Q: The target is ferrous iron uptake system protein A from Flavobacteriales, possibly a single domain of it: MTLTVNKMKRGEKYLIKEVNTEMLPIKLLELGCLPGNEIKLVEIAPLGDPFYLIINDIHLAIRKEMGQYIEIEPCKSTTNE

The starting binder is a nanobody, numbered sequentially along its chain: QVQLVEYGGGSVQAGGYLRLSCVASGSISSLDWIGWYRQAPGKERELVASIFSDGSTNYADSVKGRFTISRDNAKNTVYLQMNSLKPEDTAVYYCAAFDVKKGYEPYWGQGTQVTVSS

Predicted complex (target, then binder):
């Protein structure tokens, strides 16, 4: 089952697992919307769109429809790897 | 495309009040989100208060009950009323806004200094 940005709740933090580069604007990729980067949901607008995010300390806002193309996974454990 | 300018910063003693203004060069009614951040020396920039296009608001716990954000669409201005100021509120205050129809990154103002002395 695929977990995407659209399933995040306010305040949650995840890692980006995979992105659909065919559907995402190149600008989002350039801003750091790429596998391995941390992503945090800061706020969701009252109508559920858009999403206000932080990706590797870069503040961003994206439309909800873009979030479906950003697959996420839980952040790694605090234990040593 | 939108330019933001902050006004109203200054020095005040603890317990005092200030009102900050953020004046936009374009209509703020088209902006999805407008917020106030602050940054003290050596600290990260933190979100203090935000207001959405529908008028709903959000506040950091550290300022709830003391600060009020509001907007005046006719004047293209967002205000931050800061009451019961504390030395810990000393920071540069920044206005920020998102227009998701125009891009993904926020517009930032240049900031205004607020200094609260004990």
């Amino acid at each position: 089952m695929t977990l995407t940005v659209n399933k995040m709740k306010r305040g949650e933090k995840y890692l980006i697992k995979e992105v659909n580069t065919e559907m995402l604007p190149i600008k989002l990729l350039e801003l750091g919307c790429l596998p391995g980067n941390e992503i945090k949901l800061v706020e969701i607008a009252p109508l559920g769109d858009p999403f206000y995010l932080i990706i590797n300390d870069i503040h961003l806002a994206i439309r909800k429809e873009m979030g479906q193309y950003i697959e996420i996974e839980p952040c790694k454990s605090t234990t040593n790897e | 495309q939108v330019q933001l300018v902050e006004y109203g910063g200054g020095s005040v003693q603890a317990g005092g009040y200030l009102r900050l203004s953020c004046v936009a060069s374009g209509s703020i009614s088209s902006l999805d989100w407008i917020g106030w951040y602050r940054q003290a020396p050596g600290k990260e920039r933190e979100l203090v208060a935000s207001i959405f296009s529908d008028g709903s608001t959000n506040y950091a716990d550290s300022v709830k009950g003391r600060f009020t954000i509001s907007r005046d669409n006719a004047k293209n201005t967002v205000y931050l009323q800061m009451n019961s100021l504390k030395p810990e509120d000393t920071a540069v205050y920044y206005c920020a806004a998102f227009d998701v129809k125009k891009g993904y990154e926020p517009y930032w103002g240049q900031g205004t200094q607020v200094t609260v002395s004990s």

Where do they meet?

A: The target offers strands bearing E43, Y52 and H59 to A61, loops bearing P46 and R63, and a helical patch around L28 and L31. All structures here are computed, and each effect on binding is a judgment drawn from a modelled interface, with nothing measured. Every mutant is built on and compared with the incumbent, the best design so far.

Q: What comes of S to G at position 56, N to D at 58 and Y to K at 104?

A: The mutant is predicted to destabilize the complex severely, leaving no reliable pose. Binder S56 and N58 only graze the target, but Y104 lies against target P25, K27, L28 and L31 and forms a backbone hydrogen bond with A61. Lysine probably suits that largely greasy patch poorly, though the other replacements may contribute.

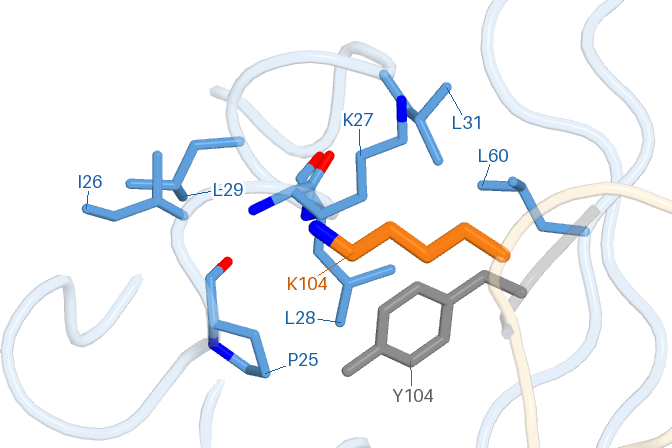
Y to K at 104 near target K27, L28 and L31, with old side chains gray, new ones orange and target residues blue. Only one of the repeated predictions is pictured each time, with dashes for its possible hydrogen bonds; the discussion ignores those that don't recur across predictions.

Q: And F to H at position 98 with P to F at 106?

A: The calculation favors this pair, which becomes the incumbent. Binder F98 touches target Y52, L60 and A61, whereas H98 keeps only A61. Binder F106 extends proline's contact with target H59 to Y52 and L60, so the job of covering these strands seems to pass to 106. Binder D32 gains packing and a hydrogen bond with target Y52, while V100 leaves target P50. Neither replacement can be credited alone.

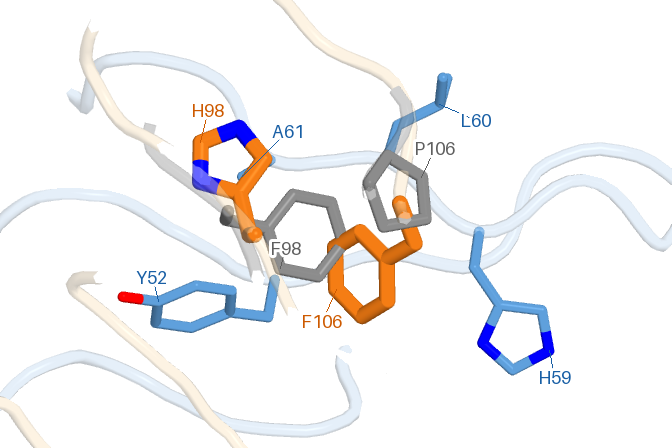
F to H at 98 and P to F at 106, with target Y52, H59, L60 and A61.

Q: How about V to E at position 100 and F to L at 106?

A: This is expected to be a weaker binder. E100 forms a salt bridge with target R63, where valine has no lasting contact, but L106 keeps only target H59, losing Y52 and L60. Binder D32, F52 and D54 also shed packing, while binder L47 gains target V42. The losses may outweigh the charge pair.

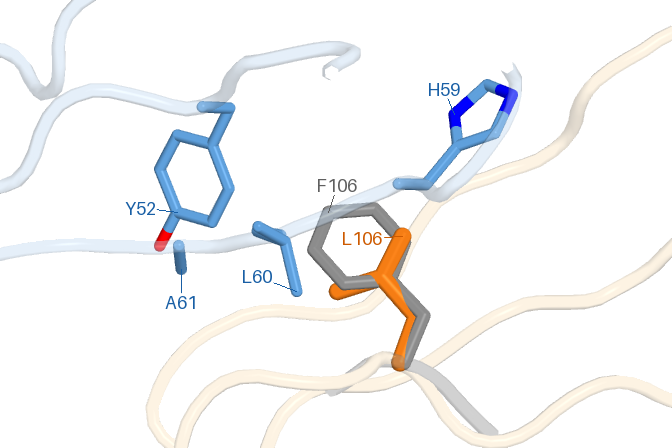
F to L at 106, with target Y52, H59 and L60.

Q: What about S to M at position 50 and F to Y at 52?

A: It underperforms badly in silico, with no dependable placement. Binder S50 hydrogen-bonds to target E43, which methionine's side chain cannot do. Binder F52 rests on target E43 through P46 and Y52, where an added hydroxyl may not fit.

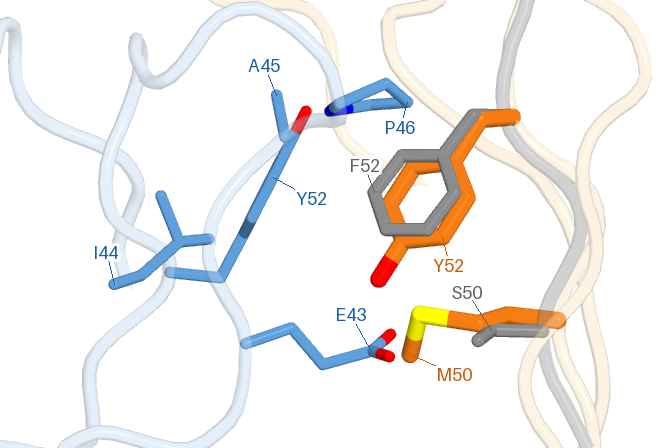
S to M at 50 and F to Y at 52, with target E43, P46 and Y52.

Q: And H to S at position 98 with V to E at 100?

A: The calculation strongly disfavors them and settles on no pose. E100 permits docking in an earlier mutant, so suspicion falls on serine, perhaps too small to replace histidine against target A61.

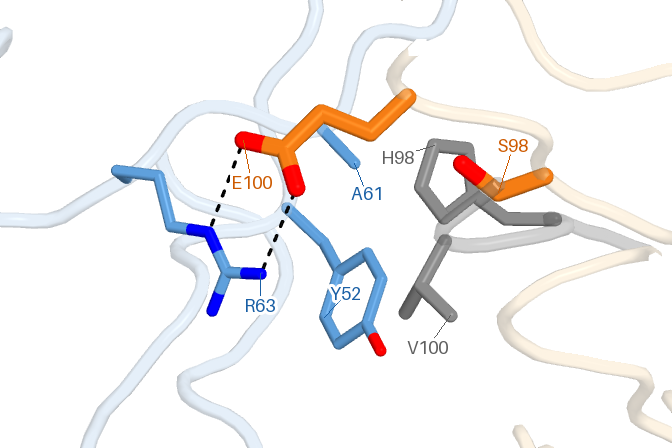
H to S at 98 and V to E at 100, with target Y52, A61 and R63.

Q: Take Y to W at position 104, E to D at 105 and F to G at 106.

A: A far weaker binder is expected, its position uncertain. The incumbent's Y104 and E105 both touch target L31, and F106 covers target Y52, H59 and L60. Glycine removes that cover and loosens the backbone, while tryptophan may crowd the helical patch.

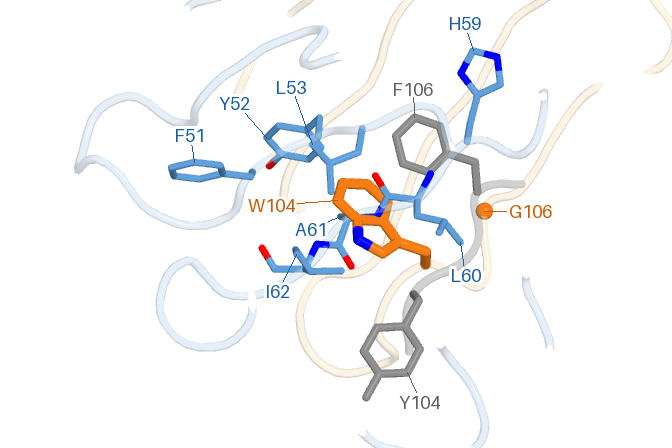
Y to W at 104 and F to G at 106, with target Y52, H59, L60 and A61.

Q: What of S to T at position 50, H to Y at 98 and Y to H at 104?

A: Together they are predicted to destabilize the complex greatly, and no convincing pose emerges. Threonine adds a branch beside target E43, tyrosine adds bulk at target A61, and histidine offers target L28 and L31 a smaller, more polar ring. Any could be responsible.

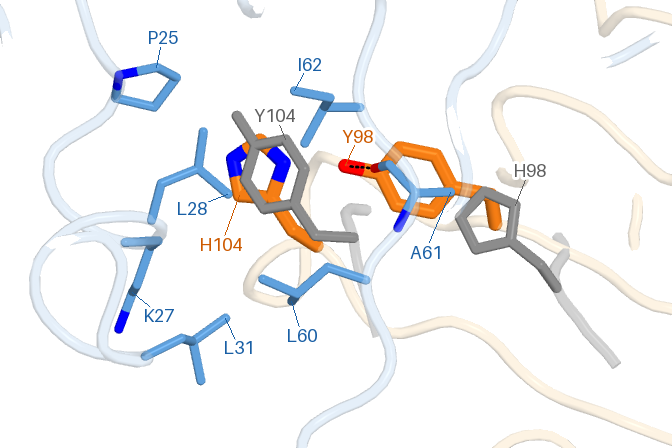
H to Y at 98 and Y to H at 104, with target L28, L31 and A61.

Q: And W to M at position 33, K to L at 102 and F to L at 106?

A: The mutant performs about equally in silico, so the incumbent stays. M33 keeps tryptophan's packing on target Y52 but loses its hydrogen bond to E43. L106 matches phenylalanine's contacts, and neither residue at 102 engages the target. Binder L47, S56 and H98 gain packing, perhaps offsetting the hydrogen bonds that D32 and Y37 lose.

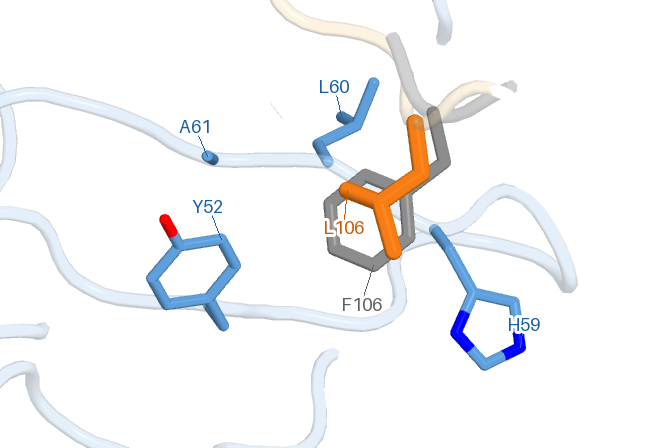
F to L at 106 beside target Y52, H59, L60 and A61.

Q: How do S to E at position 56 and N to A at 58 fare?

A: They are heavily disfavored by the calculation, without a trustworthy pose. The incumbent's N58 hydrogen-bonds to target E43. Alanine gives that up, and glutamate adds negative charge in the same region, possibly repelling E43.

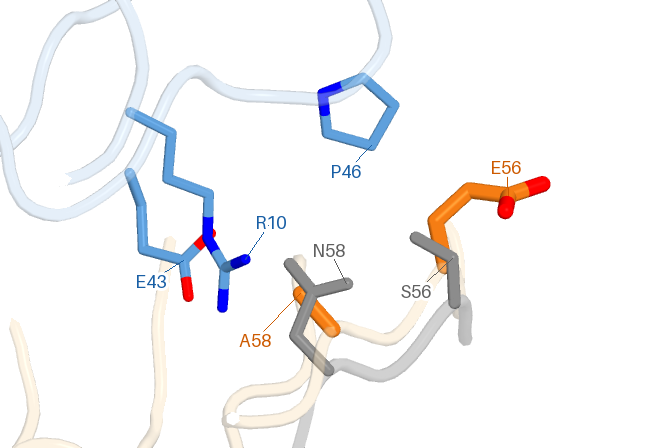
S to E at 56 and N to A at 58, with target R10, E43 and P46.

Q: And D to E at position 54, S to L at 56 and F to W at 106?

A: This mutant falls far short in silico and docks unreliably. Binder D54 touches target P46, S56 skims it, and F106 lies on the strands. Every replacement is larger, so crowding is plausible, though its location is unknown.

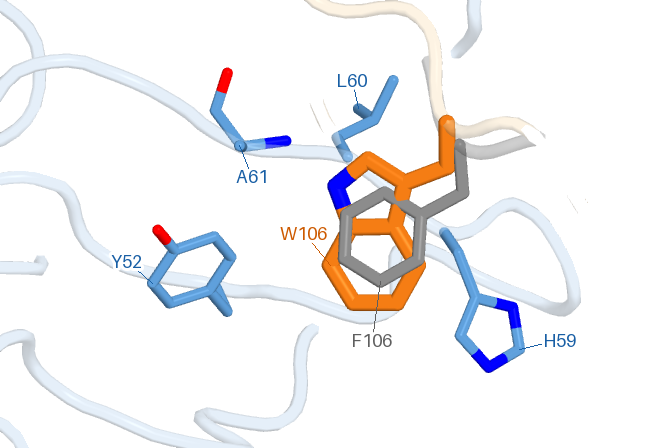
F to W at 106, with target Y52, H59 and L60.

Q: What follows from D to W at position 32, D to M at 54 and Y to W at 104?

A: Much weaker binding is expected, with no clear pose. Binder D32 hydrogen-bonds to target Y52 and D54 meets target P46, and both become bulkier and nonpolar. W104 again features in a large setback, but never alone.

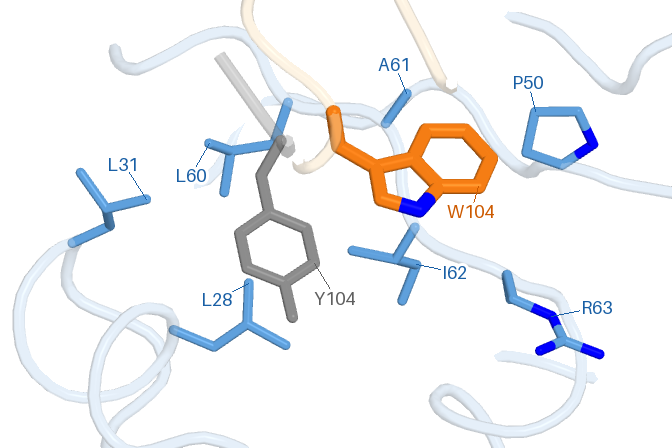
Y to W at 104, with target L28, L31 and A61.

Q: And S to G at position 56 with F to L at 106?

A: The pair is predicted to destabilize the complex sharply, leaving the docking unresolved. L106 can cover the strands elsewhere, so glycine is the likelier cause. Serine's faint contact with target P46 hardly explains this; added loop flexibility might.

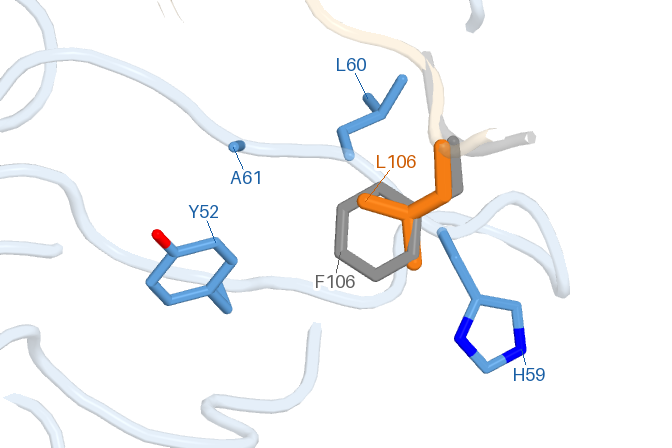
F to L at 106 among target Y52, H59, L60 and A61.

Q: What about D to E at position 32, D to I at 54 and Y to R at 104?

A: The calculation strongly disfavors the trio and finds no firm placement. Arginine trades the ring on target L28 and L31 for a positive charge near target K27. The replacements may also disturb the contacts with target Y52 and P46.

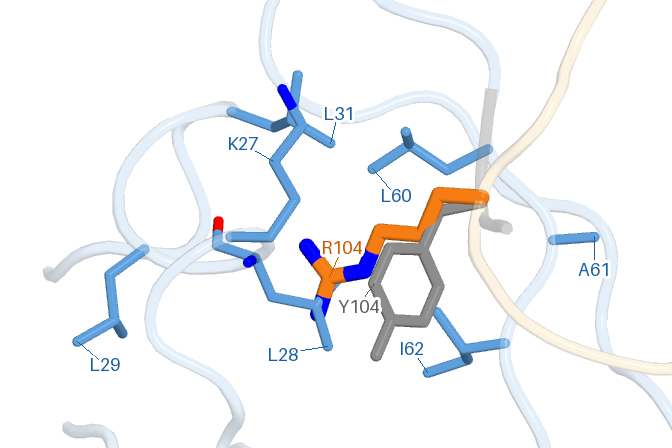
Y to R at 104, with target K27, L28 and L31.

Q: And S to D at position 50 with E to R at 105?

A: It underperforms by a wide margin in silico, lacking a credible pose. Aspartate puts an acid where serine hydrogen-bonds to target E43. Arginine reverses the charge of a residue resting on target L31, near K27. Either could cause repulsion.

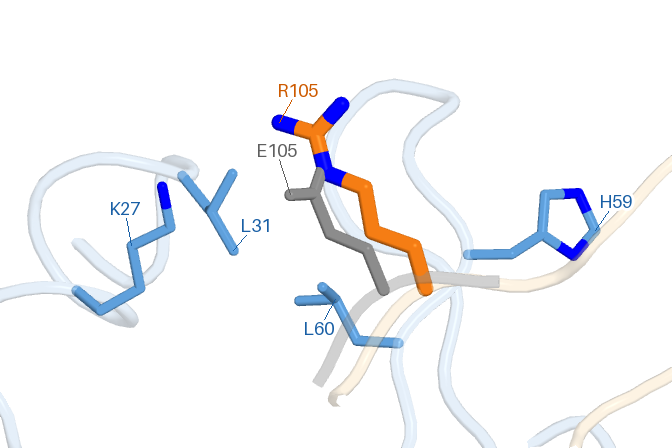
E to R at 105, with target K27, L31 and H59.

Q: Take D to G at position 54, N to R at 58 and Y to F at 104.

A: This is expected to be a much weaker binder, with its orientation undetermined. Phenylalanine keeps the ring for the helical patch, but glycine removes the side chain on target P46, and arginine may be too long to replace asparagine at target E43. Whether tyrosine's hydroxyl matters remains open.

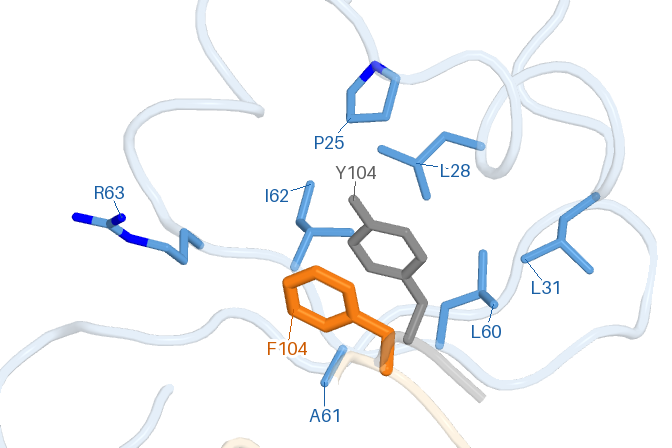
Y to F at 104, with target P25, L28, L31 and A61.

Q: And W to V at position 33 with D to F at 54?

A: Severe destabilization of the complex is predicted, and no pose is secure. Methionine at 33 still reaches target Y52, but valine may be too short. Phenylalanine could also crowd target P46, where aspartate sits.

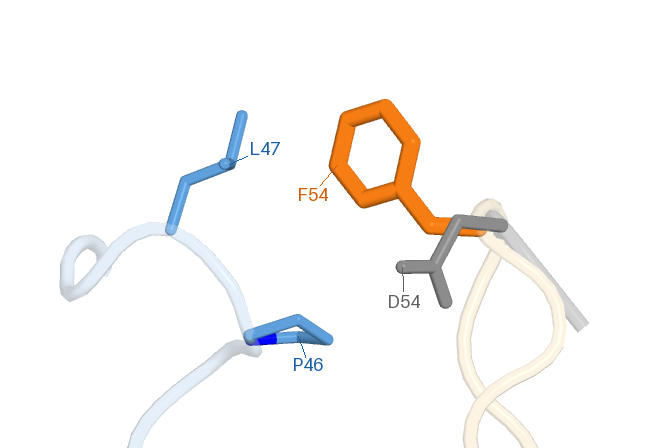
D to F at 54, with target P46 and L47.

Q: What of F to V at position 52 and S to L at 56?

A: The mutant is greatly disfavored by the calculation, which cannot place it confidently. Valine probably cannot span the surface from target E43 to P46 and Y52 as phenylalanine does, and leucine adds bulk beside P46.

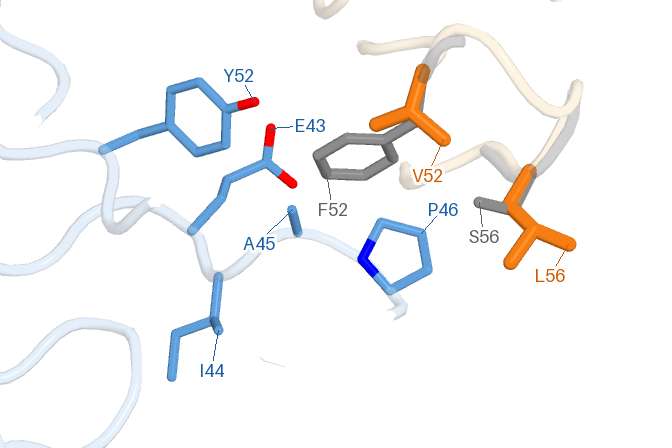
F to V at 52 and S to L at 56, with target E43, P46 and Y52.

Q: And W to M at position 33, V to E at 100 and F to L at 106?

A: These are predicted to stabilize the complex, and the mutant becomes the incumbent. M33 packs on target Y52 without tryptophan's bond to E43, and E100 pairs with target R63. L106 covers target Y52, H59 and L60 and adds a backbone hydrogen bond to H59. Binder L47, S56 and H98 gain packing, while D32 and Y37 lose hydrogen bonds.

Only M33 separates this from the earlier, weaker E100 and L106 mutant, so methionine helps in this setting, perhaps by letting leucine settle against the strands. With L102 instead of E100 the result is level, suggesting that the salt bridge contributes too.

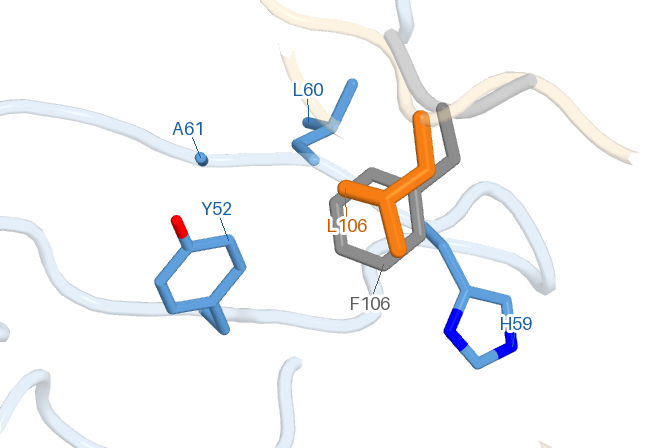
F to L at 106 next to target Y52, H59, L60 and A61.

Q: What about I to V at position 34 and K to R at 101?

A: The calculation sees essentially no change, and the incumbent stays. Both replacements are conservative, and neither position holds a lasting target contact before or after.

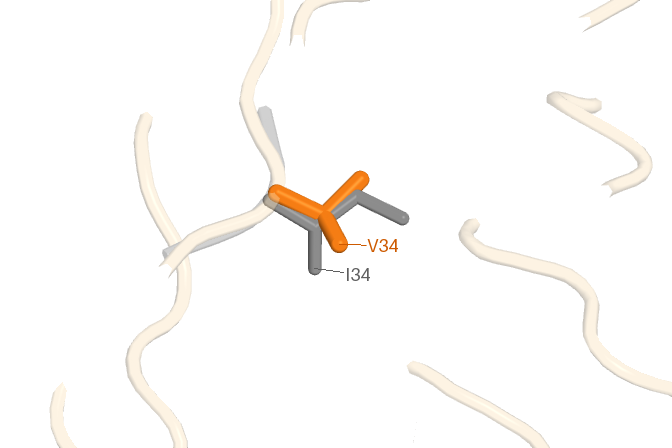
I to V at 34, with no target residue near enough to be drawn.

Q: Which design is best overall?

A: The one carrying M33, H98, E100 and L106 is expected to be a far stronger binder than the start, though its modelled interface is only moderately certain: QVQLVEYGGGSVQAGGYLRLSCVASGSISSLDMIGWYRQAPGKERELVASIFSDGSTNYADSVKGRFTISRDNAKNTVYLQMNSLKPEDTAVYYCAAHDEKKGYELYWGQGTQVTVSS

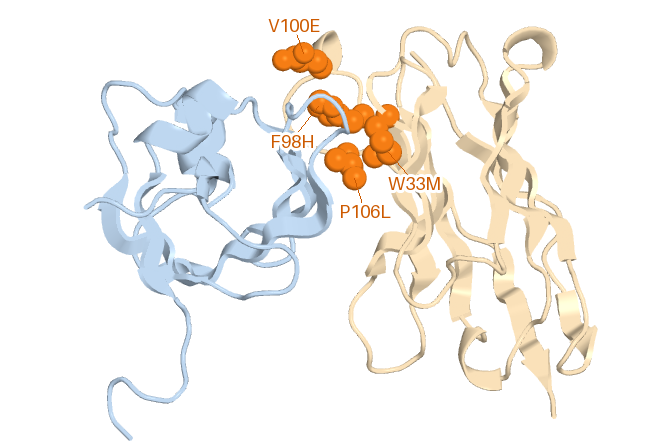
The final complex, with the target pale blue, the binder pale orange and side chains that differ from the start as orange spheres.

Q: What does this target want from a binder?

A: The predictions favor an aromatic ring, tyrosine, at binder 104 on target P25, K27, L28 and L31, and leucine at 106 over Y52, H59 and L60, with both backbones hydrogen-bonded to the strand. They favor methionine at 33 and histidine at 98 against target Y52, combined with glutamate at 100 for target R63. In CDR2, they favor phenylalanine at 52 across target A45 and P46, with small polar donors, S50 and N58, for target E43. The framework adds Y37 and W108 on target H59, and binder D61 paired with target R10.

They disfavor mutants that put positive charge at 104 or 105, acids near target E43, bulk or glycine at 54 and 56, or much smaller side chains at 33, 52, 98 and 106. Those warnings come from combined replacements, so each individual cause remains an inference.